Client: The target is a bacterial chorismate mutase domain-containing protein: MTAMTVDTMNENASNTETPEAHISSLRSRIDEIDETILRLWQERAALSQEVGKTRVASGGTRLVLARERQILDRFRAELGEDGVQLALLILRAGRGPL

The starting minibinder is: PSKKEELKAAILEYFKETGERGVALFKTLKEKGLATKEILDFFASDIKNHFNSVEETIVGEKDEEFEKKMDEIYNNAVEKMKEILNQ

Consultant: Every structure and binding effect here is computed rather than measured.

Client: Does the K3Y/T18S/R21W/K32W candidate gain or lose affinity for the target?

Consultant: It is predicted to lose a great deal. In the starting binder, Lys3 and Arg21 form salt bridges with the target's Asp82 and Glu68, Thr18 rests against target Leu65, and Lys32 only grazes target Val56. The candidate has no reliable bound structure. Removing two charge pairs is a plausible cause, but the four replacements cannot be judged separately.

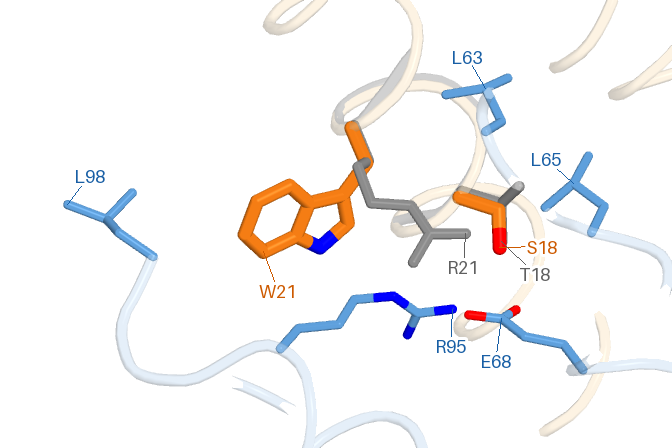
R21W and T18S overlaid on the starting pose near target Leu65, Glu68 and Arg95, with old side chains gray, new ones orange and target residues blue. Throughout, dashed lines are the polar contacts of just the one model drawn; the text follows the consensus of the predictions, so the two can differ.

Client: Describe the change in predicted affinity from K4R.

Consultant: Predicted affinity rises. Lys4, on the binder's first helix, forms a salt bridge with target Glu81. Arginine keeps that bridge and also lies against the glutamate, probably helped by its broad, flat charged group. Binder Leu25 loses contact with target Leu63. As the best so far, this candidate becomes the parent sequence.

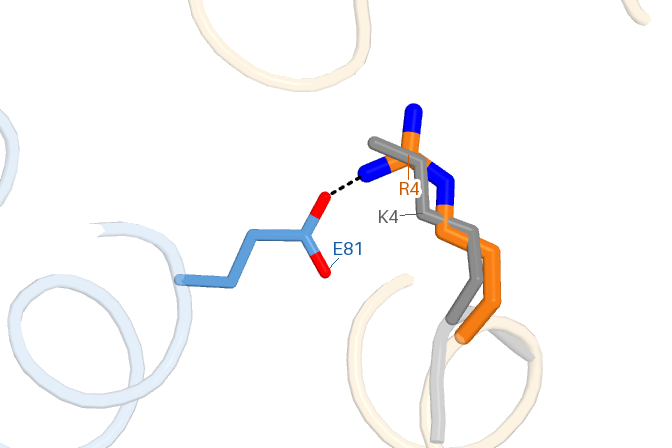
K4R beside target Glu81.

Client: Choose one label for R4Q: beneficial, detrimental or neutral.

Consultant: Strongly detrimental, by prediction. Glutamine is uncharged and hardly reaches target Glu81, so both the salt bridge and the packing disappear. Taken with lysine and arginine, this suggests that binder position 4 needs a positive charge. Arg4 stays.

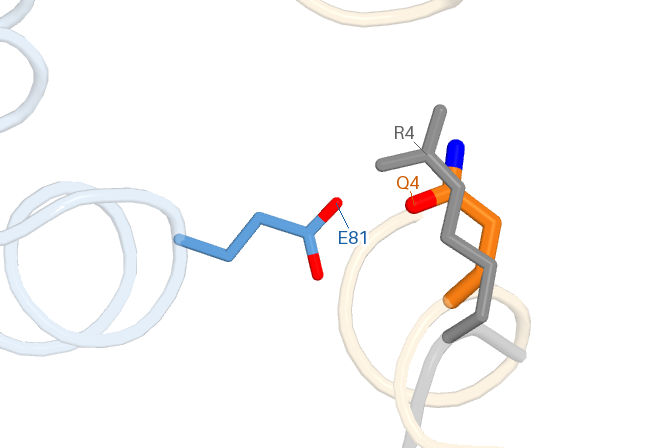
R4Q beside target Glu81.

Client: Tell me whether Y14I/E17V/K32R/V54I gains or loses affinity.

Consultant: It loses heavily in the predictions. The parent's Tyr14 hydrogen-bonds to target Glu68 while nestling among target Leu72, Leu88, Leu91 and Arg95, and its Glu17 pairs with target Arg92. Binder Lys32 and Val54 are marginal contacts. No dependable complex emerges, so the loss of tyrosine's ring and hydroxyl is a likely but unproven cause.

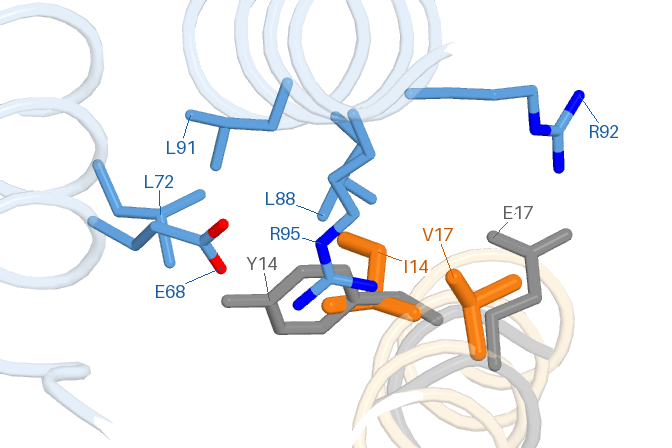
Y14I and E17V overlaid on the parent's pose near target Glu68, Leu72, Leu88 and Arg92.

Client: How does predicted affinity change with R4D/E17V/R21Y/D46S?

Consultant: It falls steeply. The parent's Arg4 and Glu17 pair with target Glu81 and Arg92, its Arg21 hydrogen-bonds to the backbone of target Arg95 and Gly96, and its Asp46 brushes target Leu63 and Leu65. The candidate cannot be placed with confidence. An aspartate at binder position 4 could be repelled by target Glu81, though the other replacements may contribute.

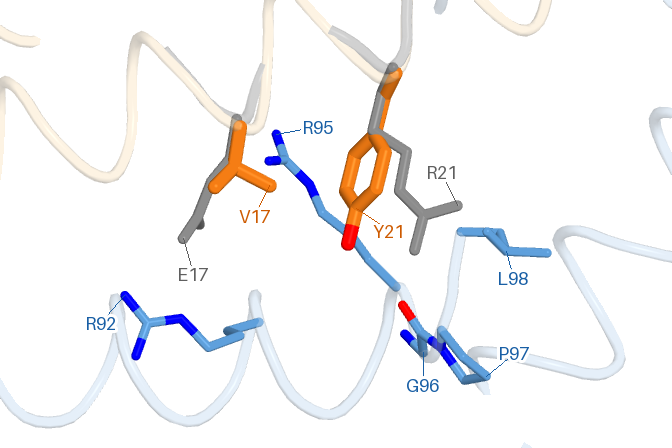
R21Y and E17V overlaid on the parent's pose near target Arg92, Arg95, Gly96 and Leu98.

Client: Is E17D beneficial, detrimental or neutral?

Consultant: It is predicted to be beneficial. The shorter acid on the first helix switches its salt bridge from target Arg92 to Arg95. Binder Asp46 now lies against target Leu63 and hydrogen-bonds to its backbone, and binder Leu25 meets target Val56, while binder Arg4 and Leu29 lose some packing. The gain may reflect the new pairing or this wider adjustment. Asp17 joins Arg4 in the parent sequence.

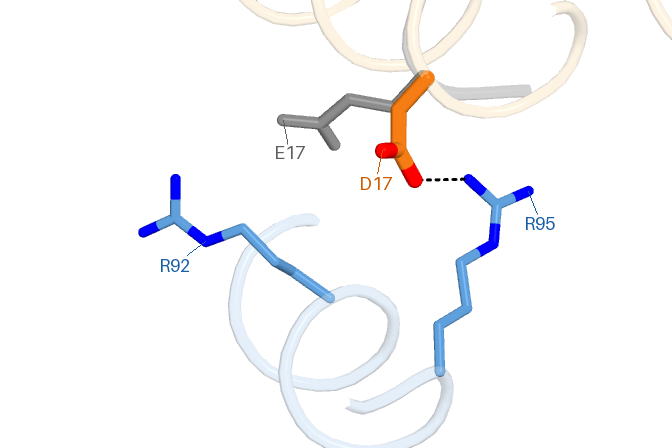
E17D with target Arg92 and Arg95.

Client: Does V59I gain or lose affinity?

Consultant: It loses much of its predicted affinity. Neither valine nor isoleucine at this second-helix position makes steady contact with the target. Elsewhere, binder Arg21 and Asp46 lose hydrogen bonds to the backbone of target Arg95 and Leu63, while some packing returns, including binder Leu29 against target Thr61. The effect may be indirect, and the contacts do not clearly explain its size.

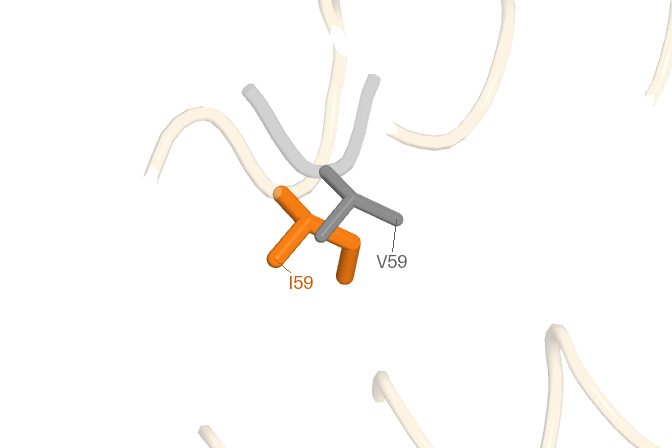
V59I, with no target residue close enough to be drawn.

Client: Describe what F42K does to predicted affinity.

Consultant: It holds about steady. Phe42, on the binder's second helix, leans on target Arg62, and lysine trades that contact for a positive charge near the arginine. Binder Asp46 lets go of target Leu63, but binder Leu29 reaches target Thr61 and binder Thr57 hydrogen-bonds to target Arg69. These shifts may offset one another. The parent sequence keeps Phe42.

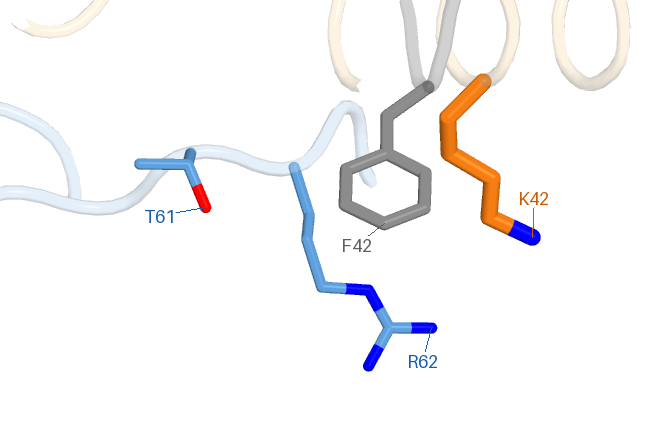
F42K near target Thr61 and Arg62.

Client: Which label fits T18R: beneficial, detrimental or neutral?

Consultant: Detrimental, by a large predicted margin. The binder's Thr18 fits against target Leu65 and hydrogen-bonds to target Arg95. With arginine there is no trustworthy bound arrangement. A long, positive side chain probably crowds this spot and repels the target's arginine.

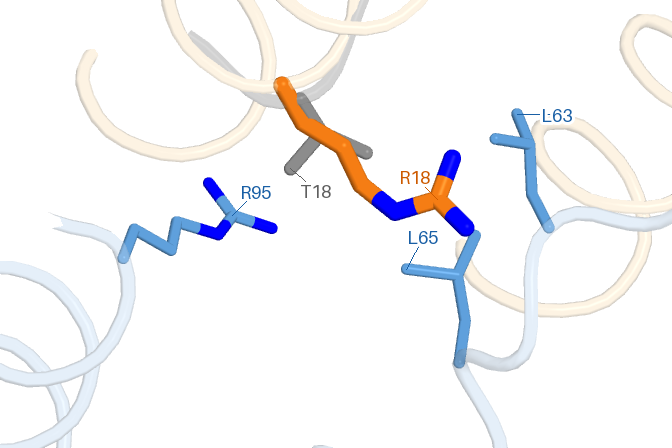
T18R overlaid on the parent's pose near target Leu63, Leu65 and Arg95.

Client: Tell me whether E6L/I11V/R21Y/F42S gains or loses affinity.

Consultant: It loses predicted affinity. Binder positions 6 and 11 remain glancing contacts, and Ser42 hydrogen-bonds to target Arg62 in place of the ring's packing. Binder Tyr21 lies against target Leu63, Arg95 and Leu98, but lacks arginine's hydrogen bonds to the target backbone. Binder Asp17 also moves from target Arg95 to Arg92. The missing backbone bonds may matter, although R21Y is not isolated here.

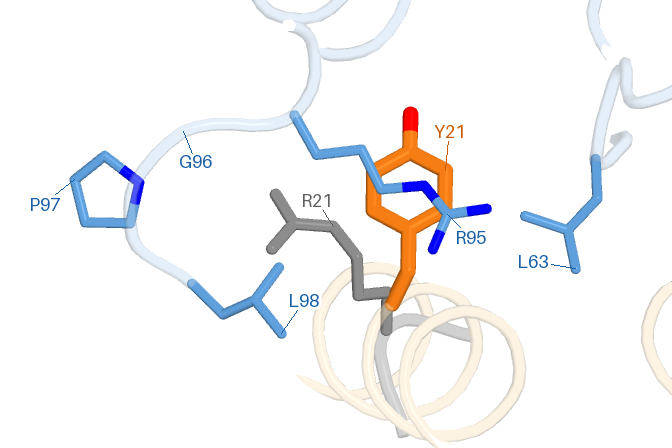
R21Y among target Leu63, Arg95, Gly96 and Leu98.

Client: What happens to predicted affinity with R21Y/F43K/S53Y/V54Q?

Consultant: It drops sharply. Binder Tyr21 again packs without the backbone bonds. The parent's Phe43 covers the target loop at Thr61, Arg62 and Leu63, whereas lysine scarcely meets it. Binder Tyr53 exchanges serine's hydrogen bond to target Arg69 for packing there and a bond to target Asp73, and position 54 stays peripheral. Uncovering the loop plausibly adds to the cost, but the individual shares are unknown.

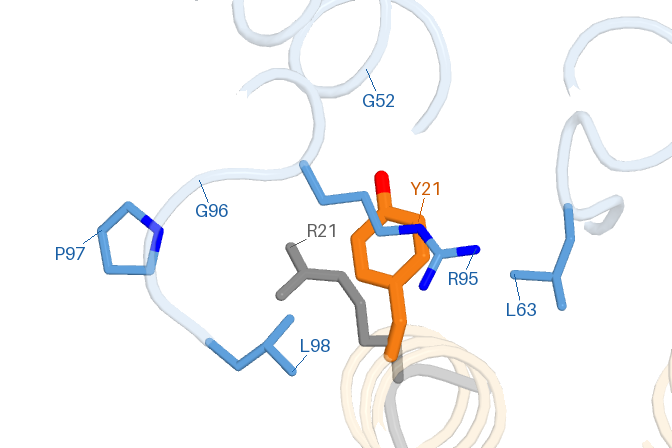
R21Y with target Leu63, Arg95, Pro97 and Leu98.

Client: Choose a label for F42S: beneficial, detrimental or neutral.

Consultant: Neutral, as predicted. Serine gives up the ring's contact with target Arg62 and finds no lasting partner. As with lysine, binder Leu29 gains target Thr61 while binder Asp46 releases target Leu63. Two very different side chains are tolerated, so the ring appears dispensable. The parent sequence is unchanged.

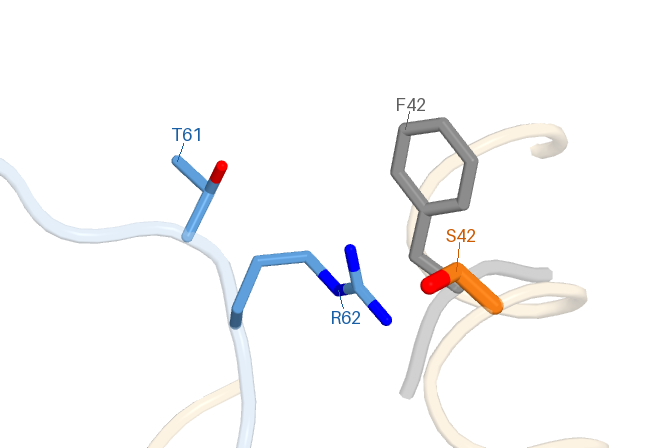
F42S near target Thr61 and Arg62.

Client: Does I58N gain or lose affinity?

Consultant: A large loss is predicted. Ile58, on the binder's second helix, sits against target Leu72, Arg76 and Val84. Asparagine hydrogen-bonds to that arginine and still touches the valine, but loses the leucine, and several distant contacts with the target's Thr61 to Leu63 loop also go. A polar amide seems a poor substitute on this largely hydrophobic patch.

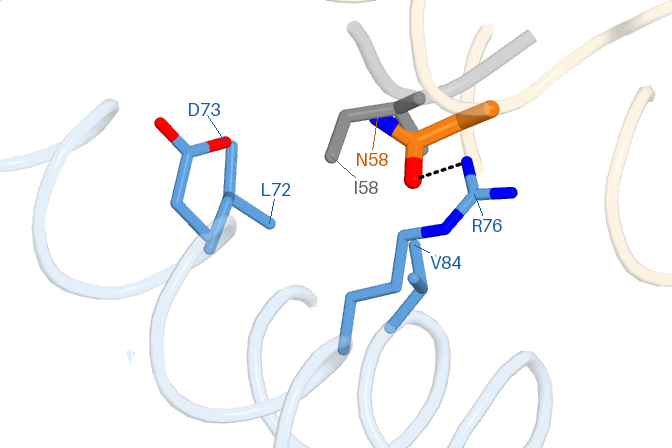
I58N among target Leu72, Asp73, Arg76 and Val84.

Client: Describe the change in predicted affinity from A10S/E20L/F42K/F43I.

Consultant: Predicted affinity rises. On the binder's first helix, Ser10 hydrogen-bonds to target Gln85 and Leu20 settles against target Leu98, where alanine and glutamate made only faint contact. On the second, Lys42 lies along target Arg62 despite their like charges, and Ile43 keeps only target Leu63 of phenylalanine's partners. Binder Leu25 shifts from target Val56 to Arg62 and Leu63, and binder Leu29 meets target Thr61, so the loop stays covered.

The added polar and hydrophobic contacts may both help. F42K alone is predicted to be neutral, and none of the others can be singled out. All four enter the parent sequence.

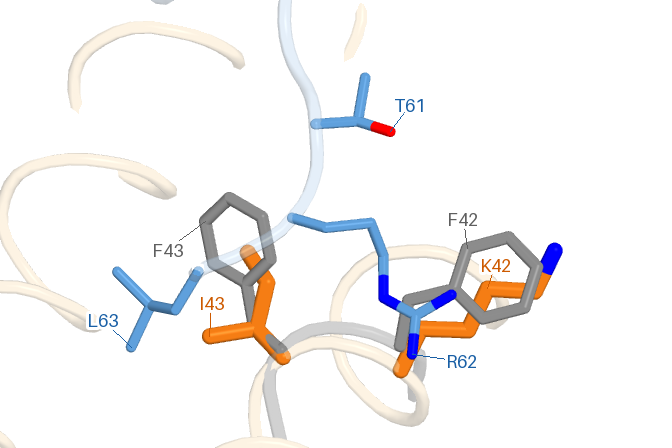
F43I and F42K beside target Thr61, Arg62 and Leu63.

Client: Is I11L beneficial, detrimental or neutral?

Consultant: The prediction is neutral. Binder Ile11 only skims target Leu88, while leucine, which branches farther from the backbone, makes fuller contact. An added contact evidently does not guarantee an improvement, and the parent sequence retains Ile11.

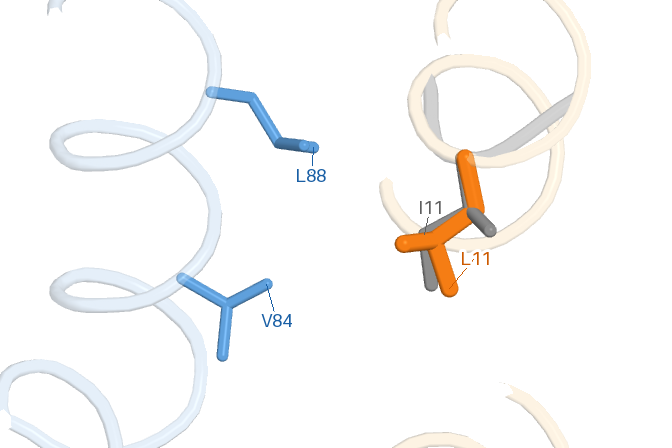
I11L near target Val84 and Leu88.

Client: Tell me whether S10G/R21Y/L29A/H50F gains or loses affinity.

Consultant: It is expected to lose affinity. Binder Gly10 drops the hydrogen bond to target Gln85, Tyr21 lacks the bonds to the target backbone, and Ala29 no longer reaches target Thr61. Binder Phe50 keeps histidine's contacts with target Leu65 and Arg69 and adds target Glu68. Glycine can also destabilize a helix, so several causes are possible.

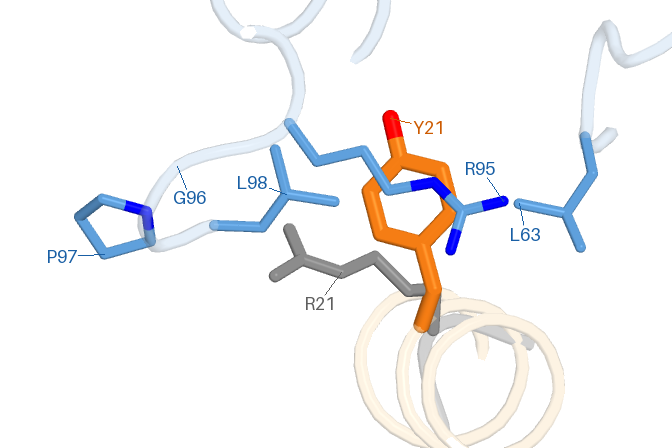
R21Y beside target Leu63, Arg95, Gly96 and Leu98.

Client: How does predicted affinity respond to T57I?

Consultant: It stays about level. Binder Thr57 touches and hydrogen-bonds to target Arg69, whereas isoleucine has no hydroxyl and rests on target Asp73. Binder His50 picks up a hydrogen bond to that arginine, which may compensate. Thr57 remains in the parent sequence.

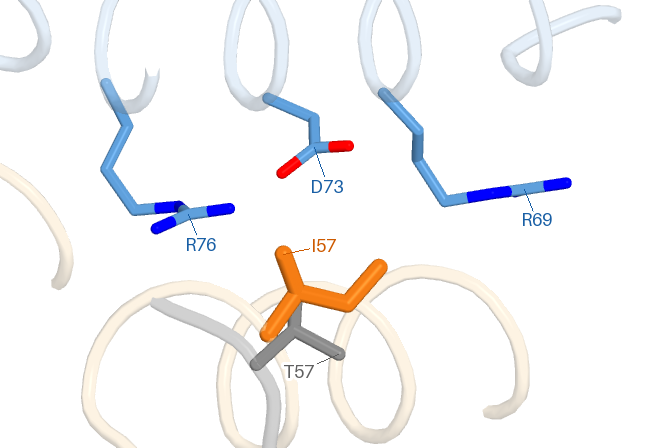
T57I near target Arg69, Asp73 and Arg76.

Client: Choose one label for I11L/T18E/I43Y/S53R: beneficial, detrimental or neutral.

Consultant: Severely detrimental in the predictions. Binder Leu11 again meets target Leu88, and Tyr43 keeps isoleucine's contact with target Leu63. Binder Glu18 turns threonine's hydrogen bond with target Arg95 into a salt bridge, but sits near the negative target Glu68. Binder Arg53 replaces serine's hydrogen bond to target Arg69 with a positive side chain pressed against it. These like-charge encounters are reasonable suspects, though neither is isolated.

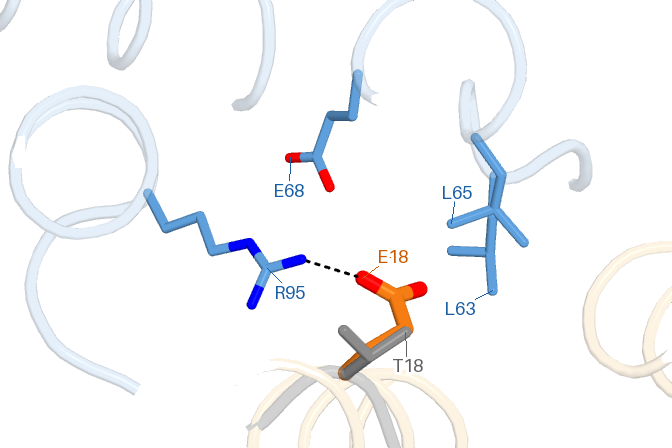
T18E among target Leu63, Leu65, Glu68 and Arg95.

Client: Which candidate is best overall?

Consultant: The one carrying K4R/A10S/E17D/E20L/F42K/F43I. It is predicted to bind far better than the start, and its interface is modelled with confidence. Its sequence is: PSKREELKASILEYFKDTGLRGVALFKTLKEKGLATKEILDKIASDIKNHFNSVEETIVGEKDEEFEKKMDEIYNNAVEKMKEILNQ

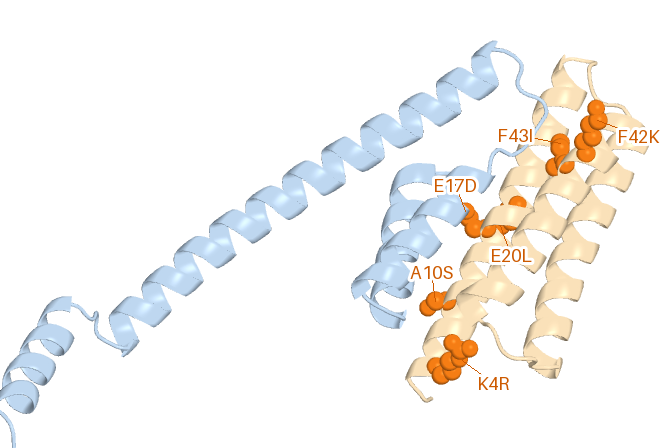
The whole final complex, with the target pale blue, the binder pale orange and side chains that differ from the start as orange spheres.

Client: What does this target want from a binder?

Consultant: On the binder's first helix, the predictions favor a positive residue at 4, preferably arginine, facing target Glu81, and aspartate at 17 and a compact, uncharged threonine at 18, both engaging target Arg95. They also favor keeping Tyr14 among the target's leucines and Arg21 bonded to the target backbone, although that evidence comes from combined replacements. The same caution applies to serine at 10 for target Gln85 and leucine at 20 for target Leu98.

On the second helix, they favor hydrophobic Ile58 against target Leu72 and Val84. The best candidate also covers target Leu63 with isoleucines at 43 and 47, and offers target Arg69 small hydroxyl side chains at 53 and 57. Binder positions 11, 42 and 57 tolerate the single replacements tried.

The predictions argue against removing the charge at 4, putting a long charged residue at 18 or making 58 polar, and more tentatively against aromatics at 21 or positive charges at 43 and 53. They also favor leaving binder Val59 alone, since even a conservative replacement with no steady target contact can be costly.